# Recognition of a helical surface on a Methanoculleus PBS lyase

A tryptophan, the only one in the target sequence, stands out from the helical surface considered here, its broad indole ring set among arginines, glutamates and smaller uncharged residues. The target is a PBS lyase from Methanoculleus, possibly a single domain of it, and the binder is an antibody Fv.

Target sequence: MPTIDEIDTMRDARDVDGLIRALADPDEFVRSQAALSLGTLADPRAEEPLARVKSEDPSASVREAAATAHRWVVGRLREIEATR

Starting antibody: VH: DVQLQESGPSLVKPSQTLSLTCSVTGDSVSLIDWSWIRKFPGNRLEYMGYVDHDGDTKYNPSLKSRISITRDTSKNQYYLDLNSVTTEDTATYYCANFNLEYWGQGTLVTVSA VL: DIVLTQSPATLSVTPGNSVSLSCRASQSVSQFLHWYQQKSHESPRLLIKFVSNSVSGIPSRFSGSGSGTDFTLSINSVETEDFGMYFCQQSMKEPSTFGGGTKLEIK

Here is the predicted structure of the unmutated complex.
Amino acid sequence: MPTIDEIDTMRDARDVDGLIRALADPDEFVRSQAALSLGTLADPRAEEPLARVKSEDPSASVREAAATAHRWVVGRLREIEATR
Amino acid sequence: DVQLQESGPSLVKPSQTLSLTCSVTGDSVSLIDWSWIRKFPGNRLEYMGYVDHDGDTKYNPSLKSRISITRDTSKNQYYLDLNSVTTEDTATYYCANFNLEYWGQGTLVTVSA
Amino acid sequence: DIVLTQSPATLSVTPGNSVSLSCRASQSVSQFLHWYQQKSHESPRLLIKFVSNSVSGIPSRFSGSGSGTDFTLSINSVETEDFGMYFCQQSMKEPSTFGGGTKLEIK
């Protein structure tokens, strides 16, 4: 299971798939940090996983982090659509 | 390029509703979130809220009972209504896109008897 | 609400010198910290997003650093066009909030 430092390393390396897997970590701090990191990367692959976490995660703080991150991912997706 | 422009009255009386329009060109109001921000005298900025691509809204809790943000996708416009204004609502009002990269020019609204 | 405290309130600098502007958050905002410039009679202009990410059209003399609660905007070799107000903004927790600003003025 990744530590918070390992989550930061994944973000810096743009390891989107690793961060998505961390959304299922038993530690709510790891899930929250993974969600926030996906938001800063704004990769479209994170849209569905973040949408699920924001509505279904048992932790209120994780749901909030996922909602923040999801808005940035959706905004990025729509910027791409608007410039096509 | 995306351009935003605020329009509306520059003077509103206390207890009335402040109503502003943001006209958007170069992007669609239906595609992303669109925000309202205001700047008070003394350089204090306040994020007021946004309307999202589905037409749902999120408001700053300090304004929740007084604020309404709506949109008209056929005109590519979105709107701010702030009811029951006082002199403390005197500010320059800005519209902006979701990440606050594109801003309108701002419109000064004075609330005075 | 997350309070962002900017310091100093006013910074006087001779063009050509470098400066750093501070933003401190009342709780962690992770990487969701952005910087804006606002000159007199203009709208705010986004300078730096997500602590340190460049924005198209912004001179490379602007850079950002920090994490969590302590953030810095650096301006290398200040030019006369850089004078004005600078604000930080957090977008991690709703409502989004801004710092009180730092005025950069000519010495």
């Amino acid at each position: 299971m990744p530590t918070i430092d390992e989550i930061d390393t994944m973000r810096d390396a743009r390891d989107v798939d690793g961060l998505i897997r961390a959304l299922a970590d038993p530690d709510e701090f790891v899930r929250s940090q993974a969600a926030l990191s996906l938001g800063t990367l704004a990769d479209p692959r994170a849209e569905e996983p973040l949408a699920r976490v924001k509505s279904e995660d048992p932790s209120a703080s994780v749901r909030e982090a996922a909602a923040t991150a999801h808005r940035w991912v959706v905004g990025r997706l729509r910027e791409i659509e608007a410039t096509r | 390029d995306v351009q935003l422009q605020e329009s509306g009255p520059s003077l509103v009386k206390p207890s009335q509703t402040l109503s502003l329009t943001c006209s958007v060109t170069g992007d669609s109001v239906s595609l992303i979130d669109w925000s309202w921000i205001r700047k008070f005298p003394g350089n204090r900025l306040e994020y007021m809220g946004y309307v999202d691509h589905d037409g749902d809204t999120k408001y700053n809790p300090s304004l929740k009972s007084r604020i309404s943000i709506t949109r008209d996708t056929s005109k590519n416009q979105y709107y701010l209504d702030l009811n029951s204004v006082t002199t403390e609502d005197t500010a320059t009002y800005y519209c902006a896109n979701f990440n606050l990269e594109y801003w309108g020019q701002g419109t000064l609204v004075t609330v005075s008897a | 609400d997350i309070v962002l405290t900017q310091s100093p309130a006013t910074l006087s600098v001779t063009p050509g010198n470098s400066v750093s502007l501070s933003c401190r958050a009342s709780q962690s905002v992770s990487q969701f910290l952005h910087w804006y410039q606002q000159k007199s009679h203009e709208s705010p202009r986004l300078l730096i997003k997500f602590v340190s990410n460049s924005v198209s059209g912004i001179p490379s003399r602007f850079s950002g650093s920090g994490s969590g609660t302590d953030f810095t905007l650096s301006i290398n070799s200040v030019e006369t066009e850089d004078f004005g107000m600078y604000f930080c903004q957090q977008s991690m927790k709703e409502p989004s909030t801004f710092g009180g600003g730092t005025k950069l003025e000519i010495k």

All structures and binding outcomes here are computer predictions, not measurements. Antibody residues carry the prefix H: or L: for the heavy or light chain, and target residues carry none. Numbering runs sequentially along each chain and follows no antibody convention. Each variant is made from the working design, the best so far, and compared with it.

## The first loop of each chain

H:D33W replaces an aspartate in CDR-H1 that only grazes R71. When it is applied, binding to the target should persist about unchanged. The indole lies against R71, V74 and G75. Elsewhere H:I32 meets E79, L:S91 meets W72 and L:E94 meets R71, while H:Y50 stops packing against R71. Gains and losses may offset each other, and the aspartate stays.

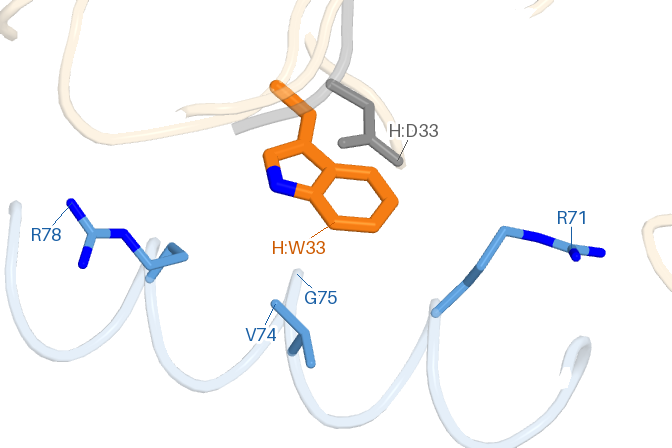
H:D33W, with the old side chain in gray, the new one in orange, and target residues R71, V74, G75 and R78 in blue. These views use one predicted model apiece and draw its polar contacts as dashes; some don't hold up in repeat predictions, and the text doesn't count them.

In CDR-L1, L:S30V alters a serine at the fringe of L36. The model suggests that this leaves affinity about where it was. Valine does rest against the leucine, but this small nonpolar contact apparently adds little, and it is not adopted.

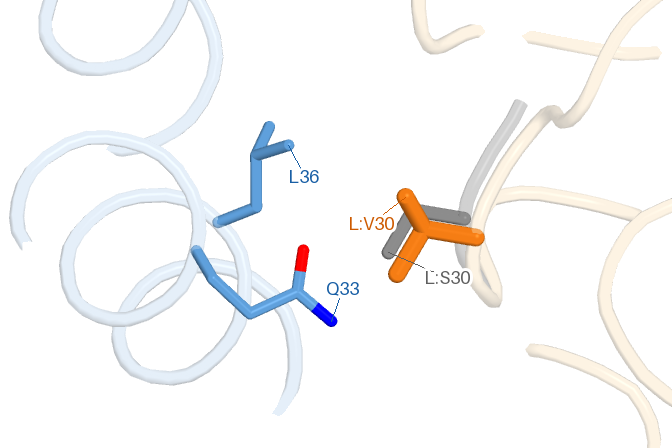
L:S30V beside target residues Q33 and L36.

L:F32Y adds a hydroxyl to a ring that lies across L36, G39, T40, T68 and W72. The variant is predicted to be a greatly improved binder and becomes the working design. Tyrosine keeps the packing against L36, G39, T40 and T68 and hydrogen-bonds to the backbone of L36 and T40. Because G39 has no side chain, a ring can come close to the helix here, and the gain probably comes from placing a hydroxyl within reach of the main chain.

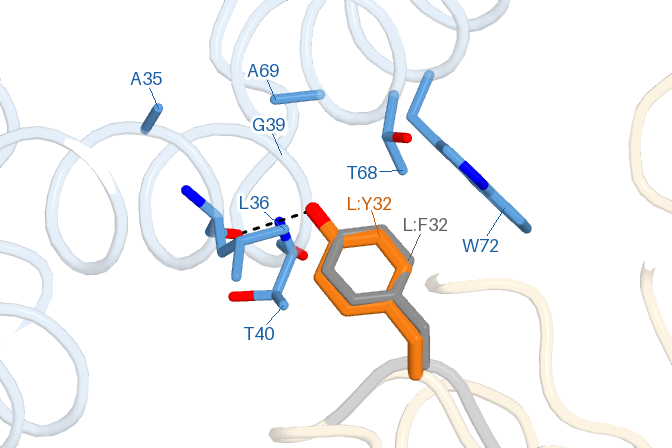
L:F32Y among target residues L36, G39, T40, T68 and W72.

H:L31F changes a leucine whose backbone hydrogen-bonds to R78. In this variant, the computed association is about as strong as in the working design. Phenylalanine makes the same backbone bond and nothing new, which likely explains why the side chain makes so little difference. Leucine is retained.

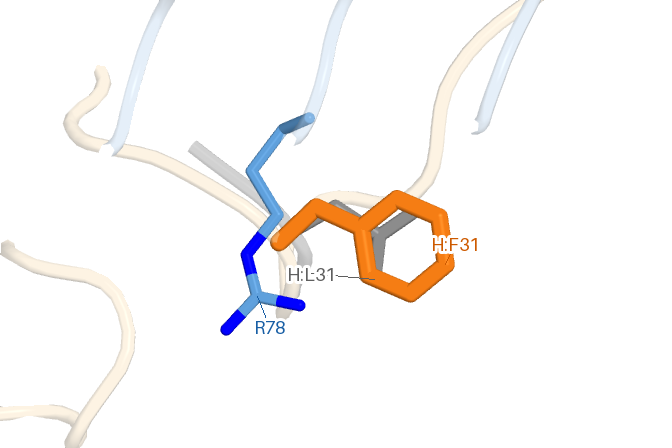
H:L31F next to target residue R78.

## The loops facing R71 and W72

L:Y32K and L:S91G together replace the tyrosine bonded to the L36 and T40 backbone and a CDR-L3 serine that skims T68 and W72. With both applied, binding should weaken sharply, and they are discarded. The model finds no reliable placement for the antibody, so new contacts cannot be read. A flexible, charged lysine is probably a poor substitute for the ring, though glycine may also loosen its own loop.

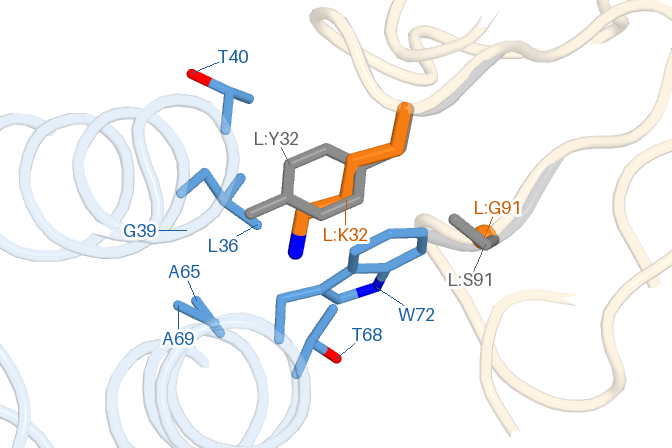
L:Y32K and L:S91G laid onto the earlier design's pose, with target residues L36, G39, T40, T68 and W72.

H:Y50Q removes a CDR-H2 ring that leans on R71, while H:E101I removes a CDR-H3 carboxylate near the similarly charged E79. The model suggests that the pair leaves affinity far lower than before, with no trustworthy bound structure. Any relief of repulsion seems to be outweighed, perhaps by lost aromatic packing or by a structural role for the glutamate. Both original residues stay.

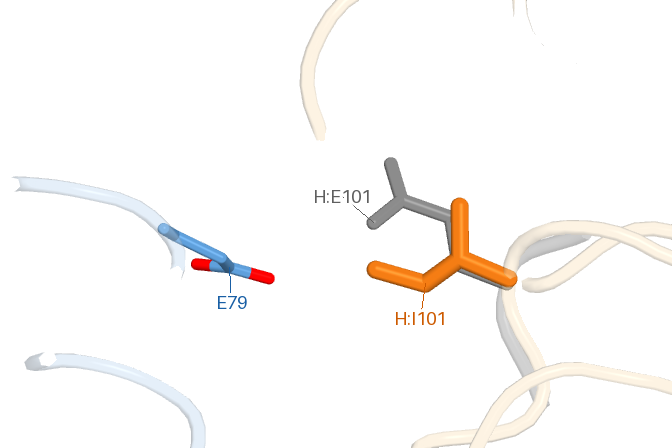
H:E101I laid onto the earlier design's pose, near target residue E79.

L:F50Y adds a hydroxyl to the CDR-L2 ring resting on T40 and W72, and L:S91T enlarges the serine at the edge of T68 and W72. This variant behaves in the model as a severely compromised binder and is set aside. Its position on the target is uncertain. Crowding near W72 is a plausible cause, but it cannot be assigned to either substitution.

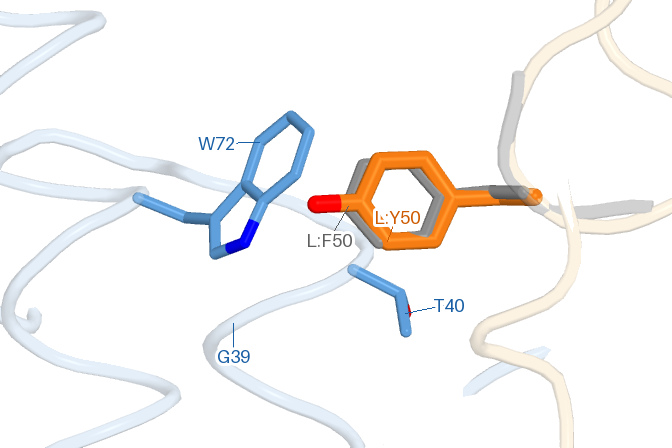
L:F50Y laid onto the earlier design's pose, with target residues G39, T40 and W72.

H:D33E lengthens an aspartate that, in the current working design, packs against R71 and forms a salt bridge with it. In this variant, predicted binding is about as strong as before. Glutamate preserves both interactions, and H:H53 gains packing and a hydrogen bond with R78, to no evident benefit. Either acid seems able to pair with R71, and aspartate remains.

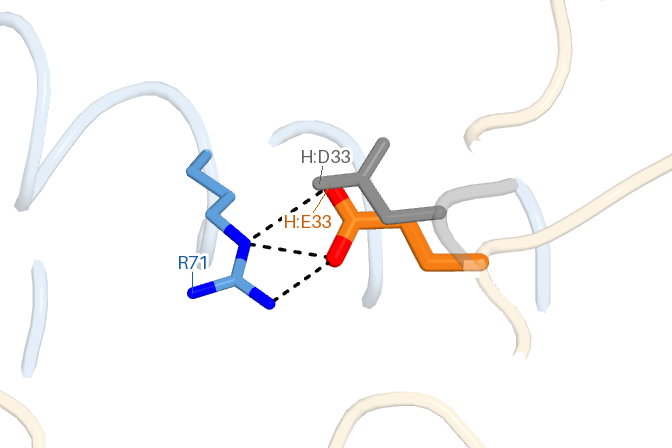
H:D33E facing target residue R71.

H:I32D puts an acid in place of a CDR-H1 isoleucine lying against R78, and L:F50L exchanges the ring on T40 and W72 for a branched aliphatic chain. When both are applied, binding should strengthen, and both enter the working design. Leucine keeps the same partners, the aspartate has no stable contact in this model, and H:F98 shifts its packing from E79 to R71. Leucine may fit more easily beside the indole, or the acid may suit the arginine-rich surface. The contacts do not settle the matter.

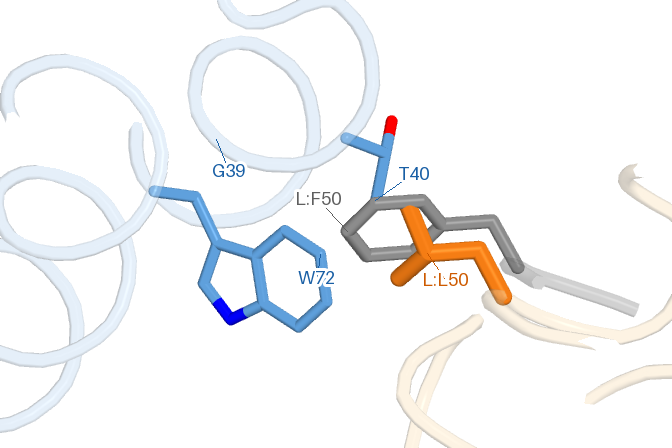
L:F50L with target residues G39, T40 and W72.

## The surface from W72 to E79

H:F98W enlarges the CDR-H3 ring that touches R71 and W72, while L:N53E adds a charge at a CDR-L2 position with no consistent partner. In this variant, the modelled association is stronger than in the working design, and both substitutions are carried forward. The new indole spreads over W72, G75, R76 and E79 and hydrogen-bonds to E79, and L:E53 forms a salt bridge with R76. In addition, L:S30 settles against L36, and L:K49 lies near the like charge of R76. Broader packing and charge pairing may both contribute, in unknown shares.

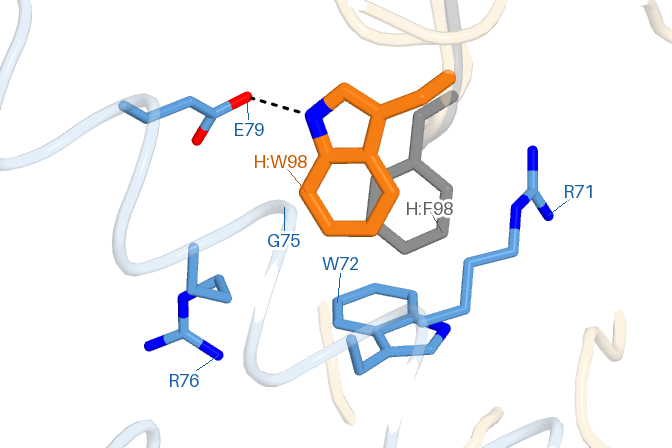
H:F98W with target residues R71, W72, G75, R76 and E79.

L:H34M replaces a CDR-L1 histidine that sits against W72. With this substitution, binding is expected to remain much the same. Methionine also packs on the indole, suggesting that this contact does not specifically need an imidazole. The working design keeps histidine.

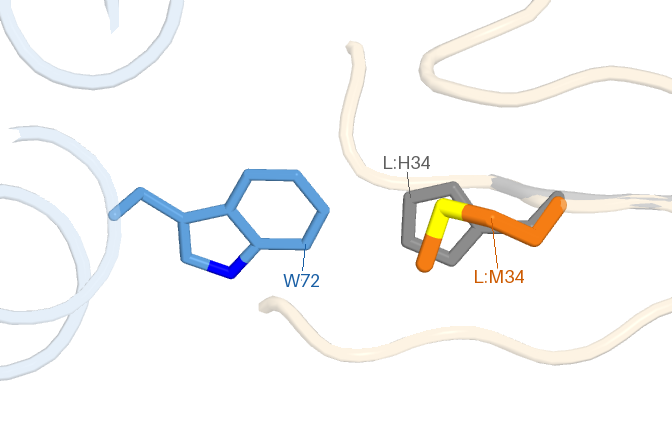
L:H34M beside target residue W72.

H:L31Y changes the residue whose backbone bonds to R78, and L:L50D puts a carboxylate where leucine covers T40 and W72. The model suggests that affinity falls far below its previous level, and it gives no dependable complex. The earlier tolerance of phenylalanine at H:31 points suspicion toward L:D50, since burying a charge against an indole is costly, but this remains an inference. Neither substitution is kept.

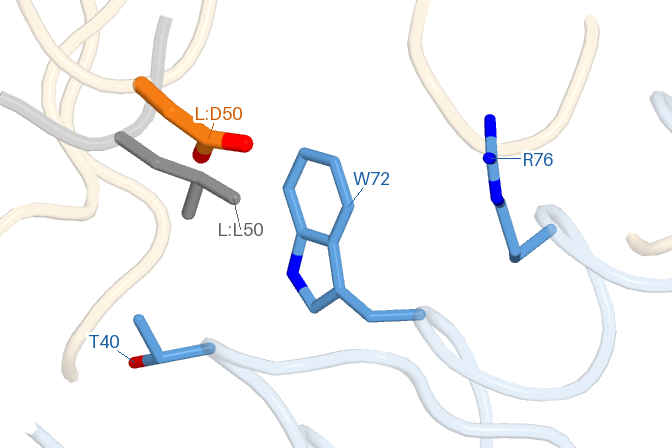
L:L50D with target residues T40, W72 and R76.

L:K49R and L:K93R exchange a framework lysine near R76 and a CDR-L3 lysine packed against E64. The variant is predicted to be roughly equivalent to the working design and is not adopted. L:R49 reaches W72 and forms a salt bridge with E79, though it remains close to R76, and L:R93 only brushes E64. H:N99 gains a hydrogen bond to E79 as H:W98 loses its bond and packing there, so E79 seems merely to change partners.

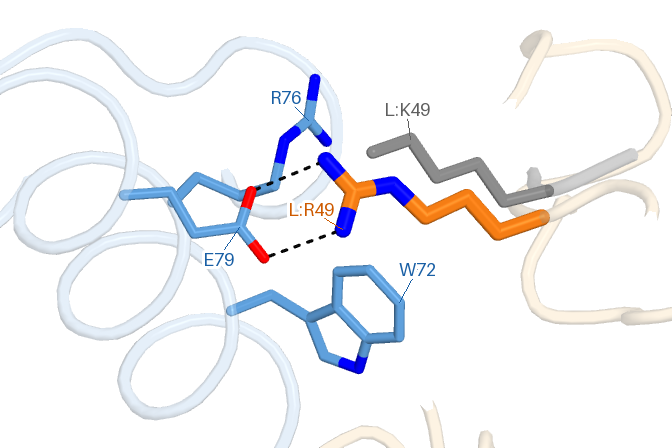
L:K49R among target residues W72, R76 and E79.

L:E53Y replaces the acid paired with R76, and L:E94K reverses a CDR-L3 charge in marginal contact with E64. In this variant, computed binding is far weaker than in the working design, which stays as it is. No convincing bound arrangement emerges. Losing the salt bridge and adding positive charge opposite an arginine-rich helix could both be responsible.

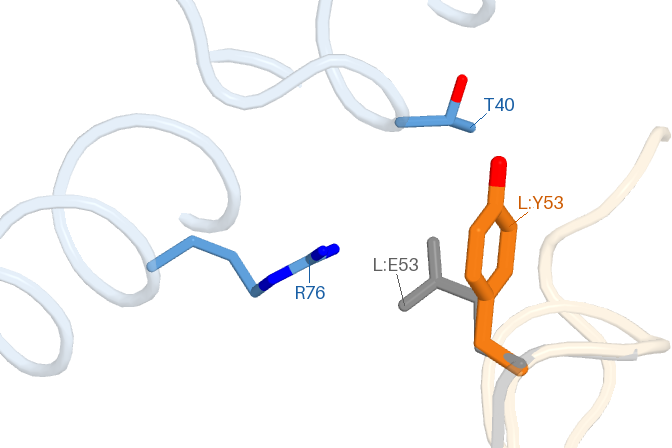
L:E53Y laid onto the earlier design's pose, with target residues T40 and R76.

H:W98N shrinks the side chain spanning W72, G75, R76 and E79, while L:E53M removes the charge that pairs with R76. When they are applied, binding should weaken greatly, so neither is retained. The asparagine packs on R71 and bonds to its backbone, and the methionine scarcely reaches T40. H:Y50 trades packing for a hydrogen bond at R71, L:K49 meets W72, and L:S30 leaves L36. A salt bridge to R78, which H:D32 makes in the working design, also disappears. The new contacts apparently cannot replace the broad ring and the charge pairs.

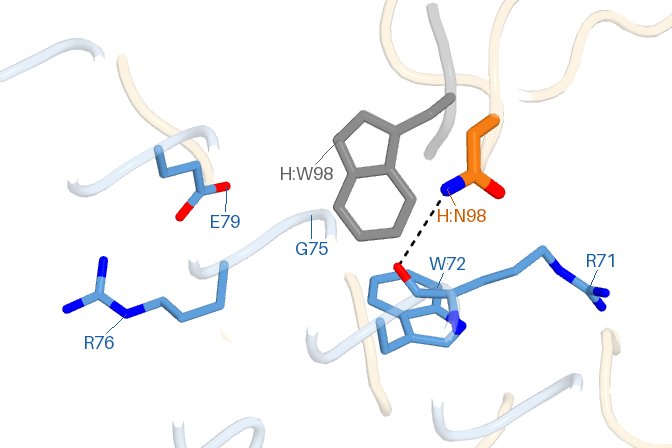
H:W98N with target residues R71, W72, G75, R76 and E79.

## The light chain at L36, T68 and E64

L:Y32V acts alone on the tyrosine, which now bonds to the L36 backbone and lies over L36, G39, T40, T68 and W72. The model suggests that affinity is left far lower, and it cannot place the antibody with confidence. Valine is presumably too short to cover this patch, and it has no hydroxyl to offer. Tyrosine stays.

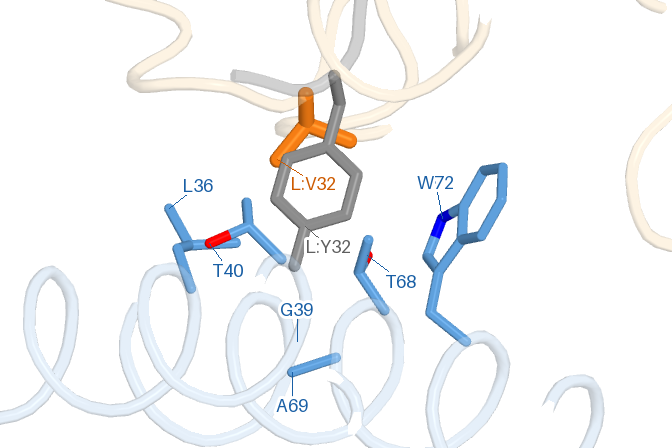
L:Y32V among target residues L36, G39, T40, T68 and W72.

L:Y32F removes only the hydroxyl from that tyrosine, and L:K93D replaces the lysine resting on E64. This variant behaves in the model as a much poorer binder and is rejected. Phenylalanine preserves the packing but loses the backbone bond, and the aspartate finds no lasting contact. H:H53 engages R78, while H:D33 and H:W98 lose packing on R71 and R76 respectively. The earlier result for L:F32Y alone implicates the hydroxyl, although repulsion between L:D93 and E64 may add to the loss.

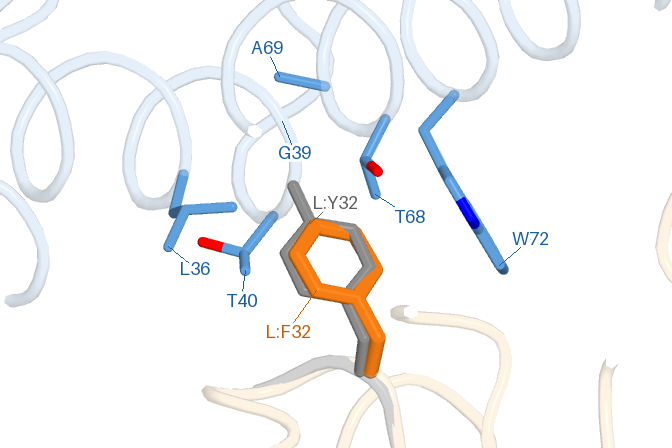
L:Y32F with target residues L36, G39, T40, T68 and W72.

L:K93R, now on its own, changes the same lysine at E64 while preserving its charge. In this variant, predicted binding is about as strong as in the working design. Arginine makes only glancing contact with E64, suggesting that close packing there matters little. Lysine is kept.

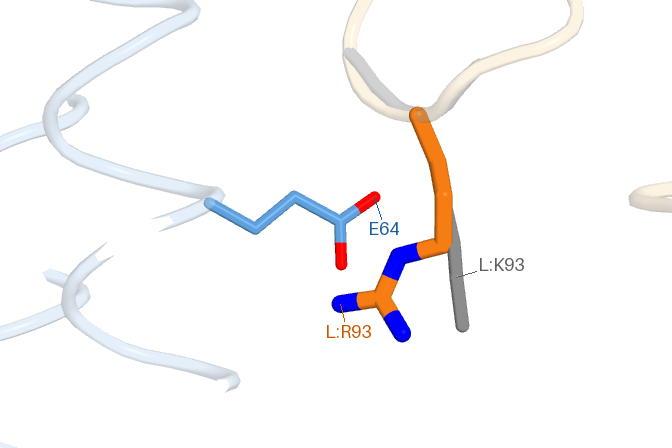
L:K93R near target residue E64.

## The interface as a whole

The best design overall carries H:I32D, H:F98W, L:F32Y, L:F50L and L:N53E. It is predicted to bind far better than the starting antibody, and its interface is modelled with confidence.

Final antibody: VH: DVQLQESGPSLVKPSQTLSLTCSVTGDSVSLDDWSWIRKFPGNRLEYMGYVDHDGDTKYNPSLKSRISITRDTSKNQYYLDLNSVTTEDTATYYCANWNLEYWGQGTLVTVSA VL: DIVLTQSPATLSVTPGNSVSLSCRASQSVSQYLHWYQQKSHESPRLLIKLVSESVSGIPSRFSGSGSGTDFTLSINSVETEDFGMYFCQQSMKEPSTFGGGTKLEIK

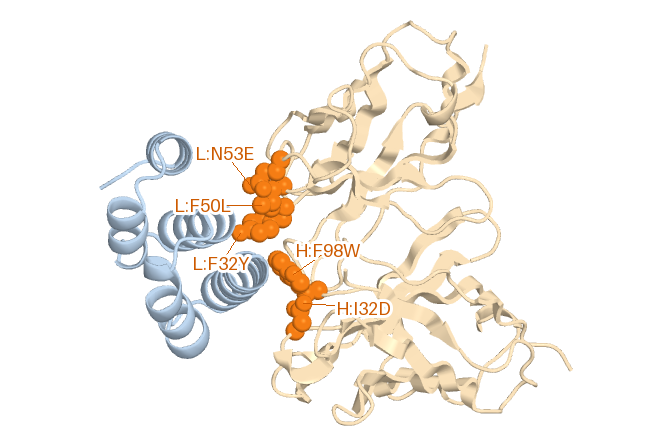
The whole final complex, with the target in pale blue, the binder in pale orange, and side chains that differ from the start as orange spheres.

The predictions most clearly favor tyrosine at L:32, where a ring covers the patch around G39 and a hydroxyl reaches the L36 backbone. Around W72 they favor a nonpolar leucine at L:50 and a broad tryptophan at H:98 that extends to E79. They also favor acids opposite the arginines, with H:D33 at R71, L:E53 at R76 and H:D32 at R78. The gains involving H:32, H:98, L:50 and L:53 arise in pairs, so their individual weights are uncertain.

The tested substitutions at L:30, L:34 and H:33, phenylalanine at H:31, and arginines at L:49 and L:93 make little difference to predicted binding. The clearest thing to avoid is loss of the ring or hydroxyl at L:32. On the less direct evidence of paired substitutions, the predictions also disfavor aspartate or tyrosine at L:50, a small residue at H:98, loss of the acid at L:53, charge reversals in CDR-L3, changes to L:S91, and the joint replacement of H:Y50 and H:E101.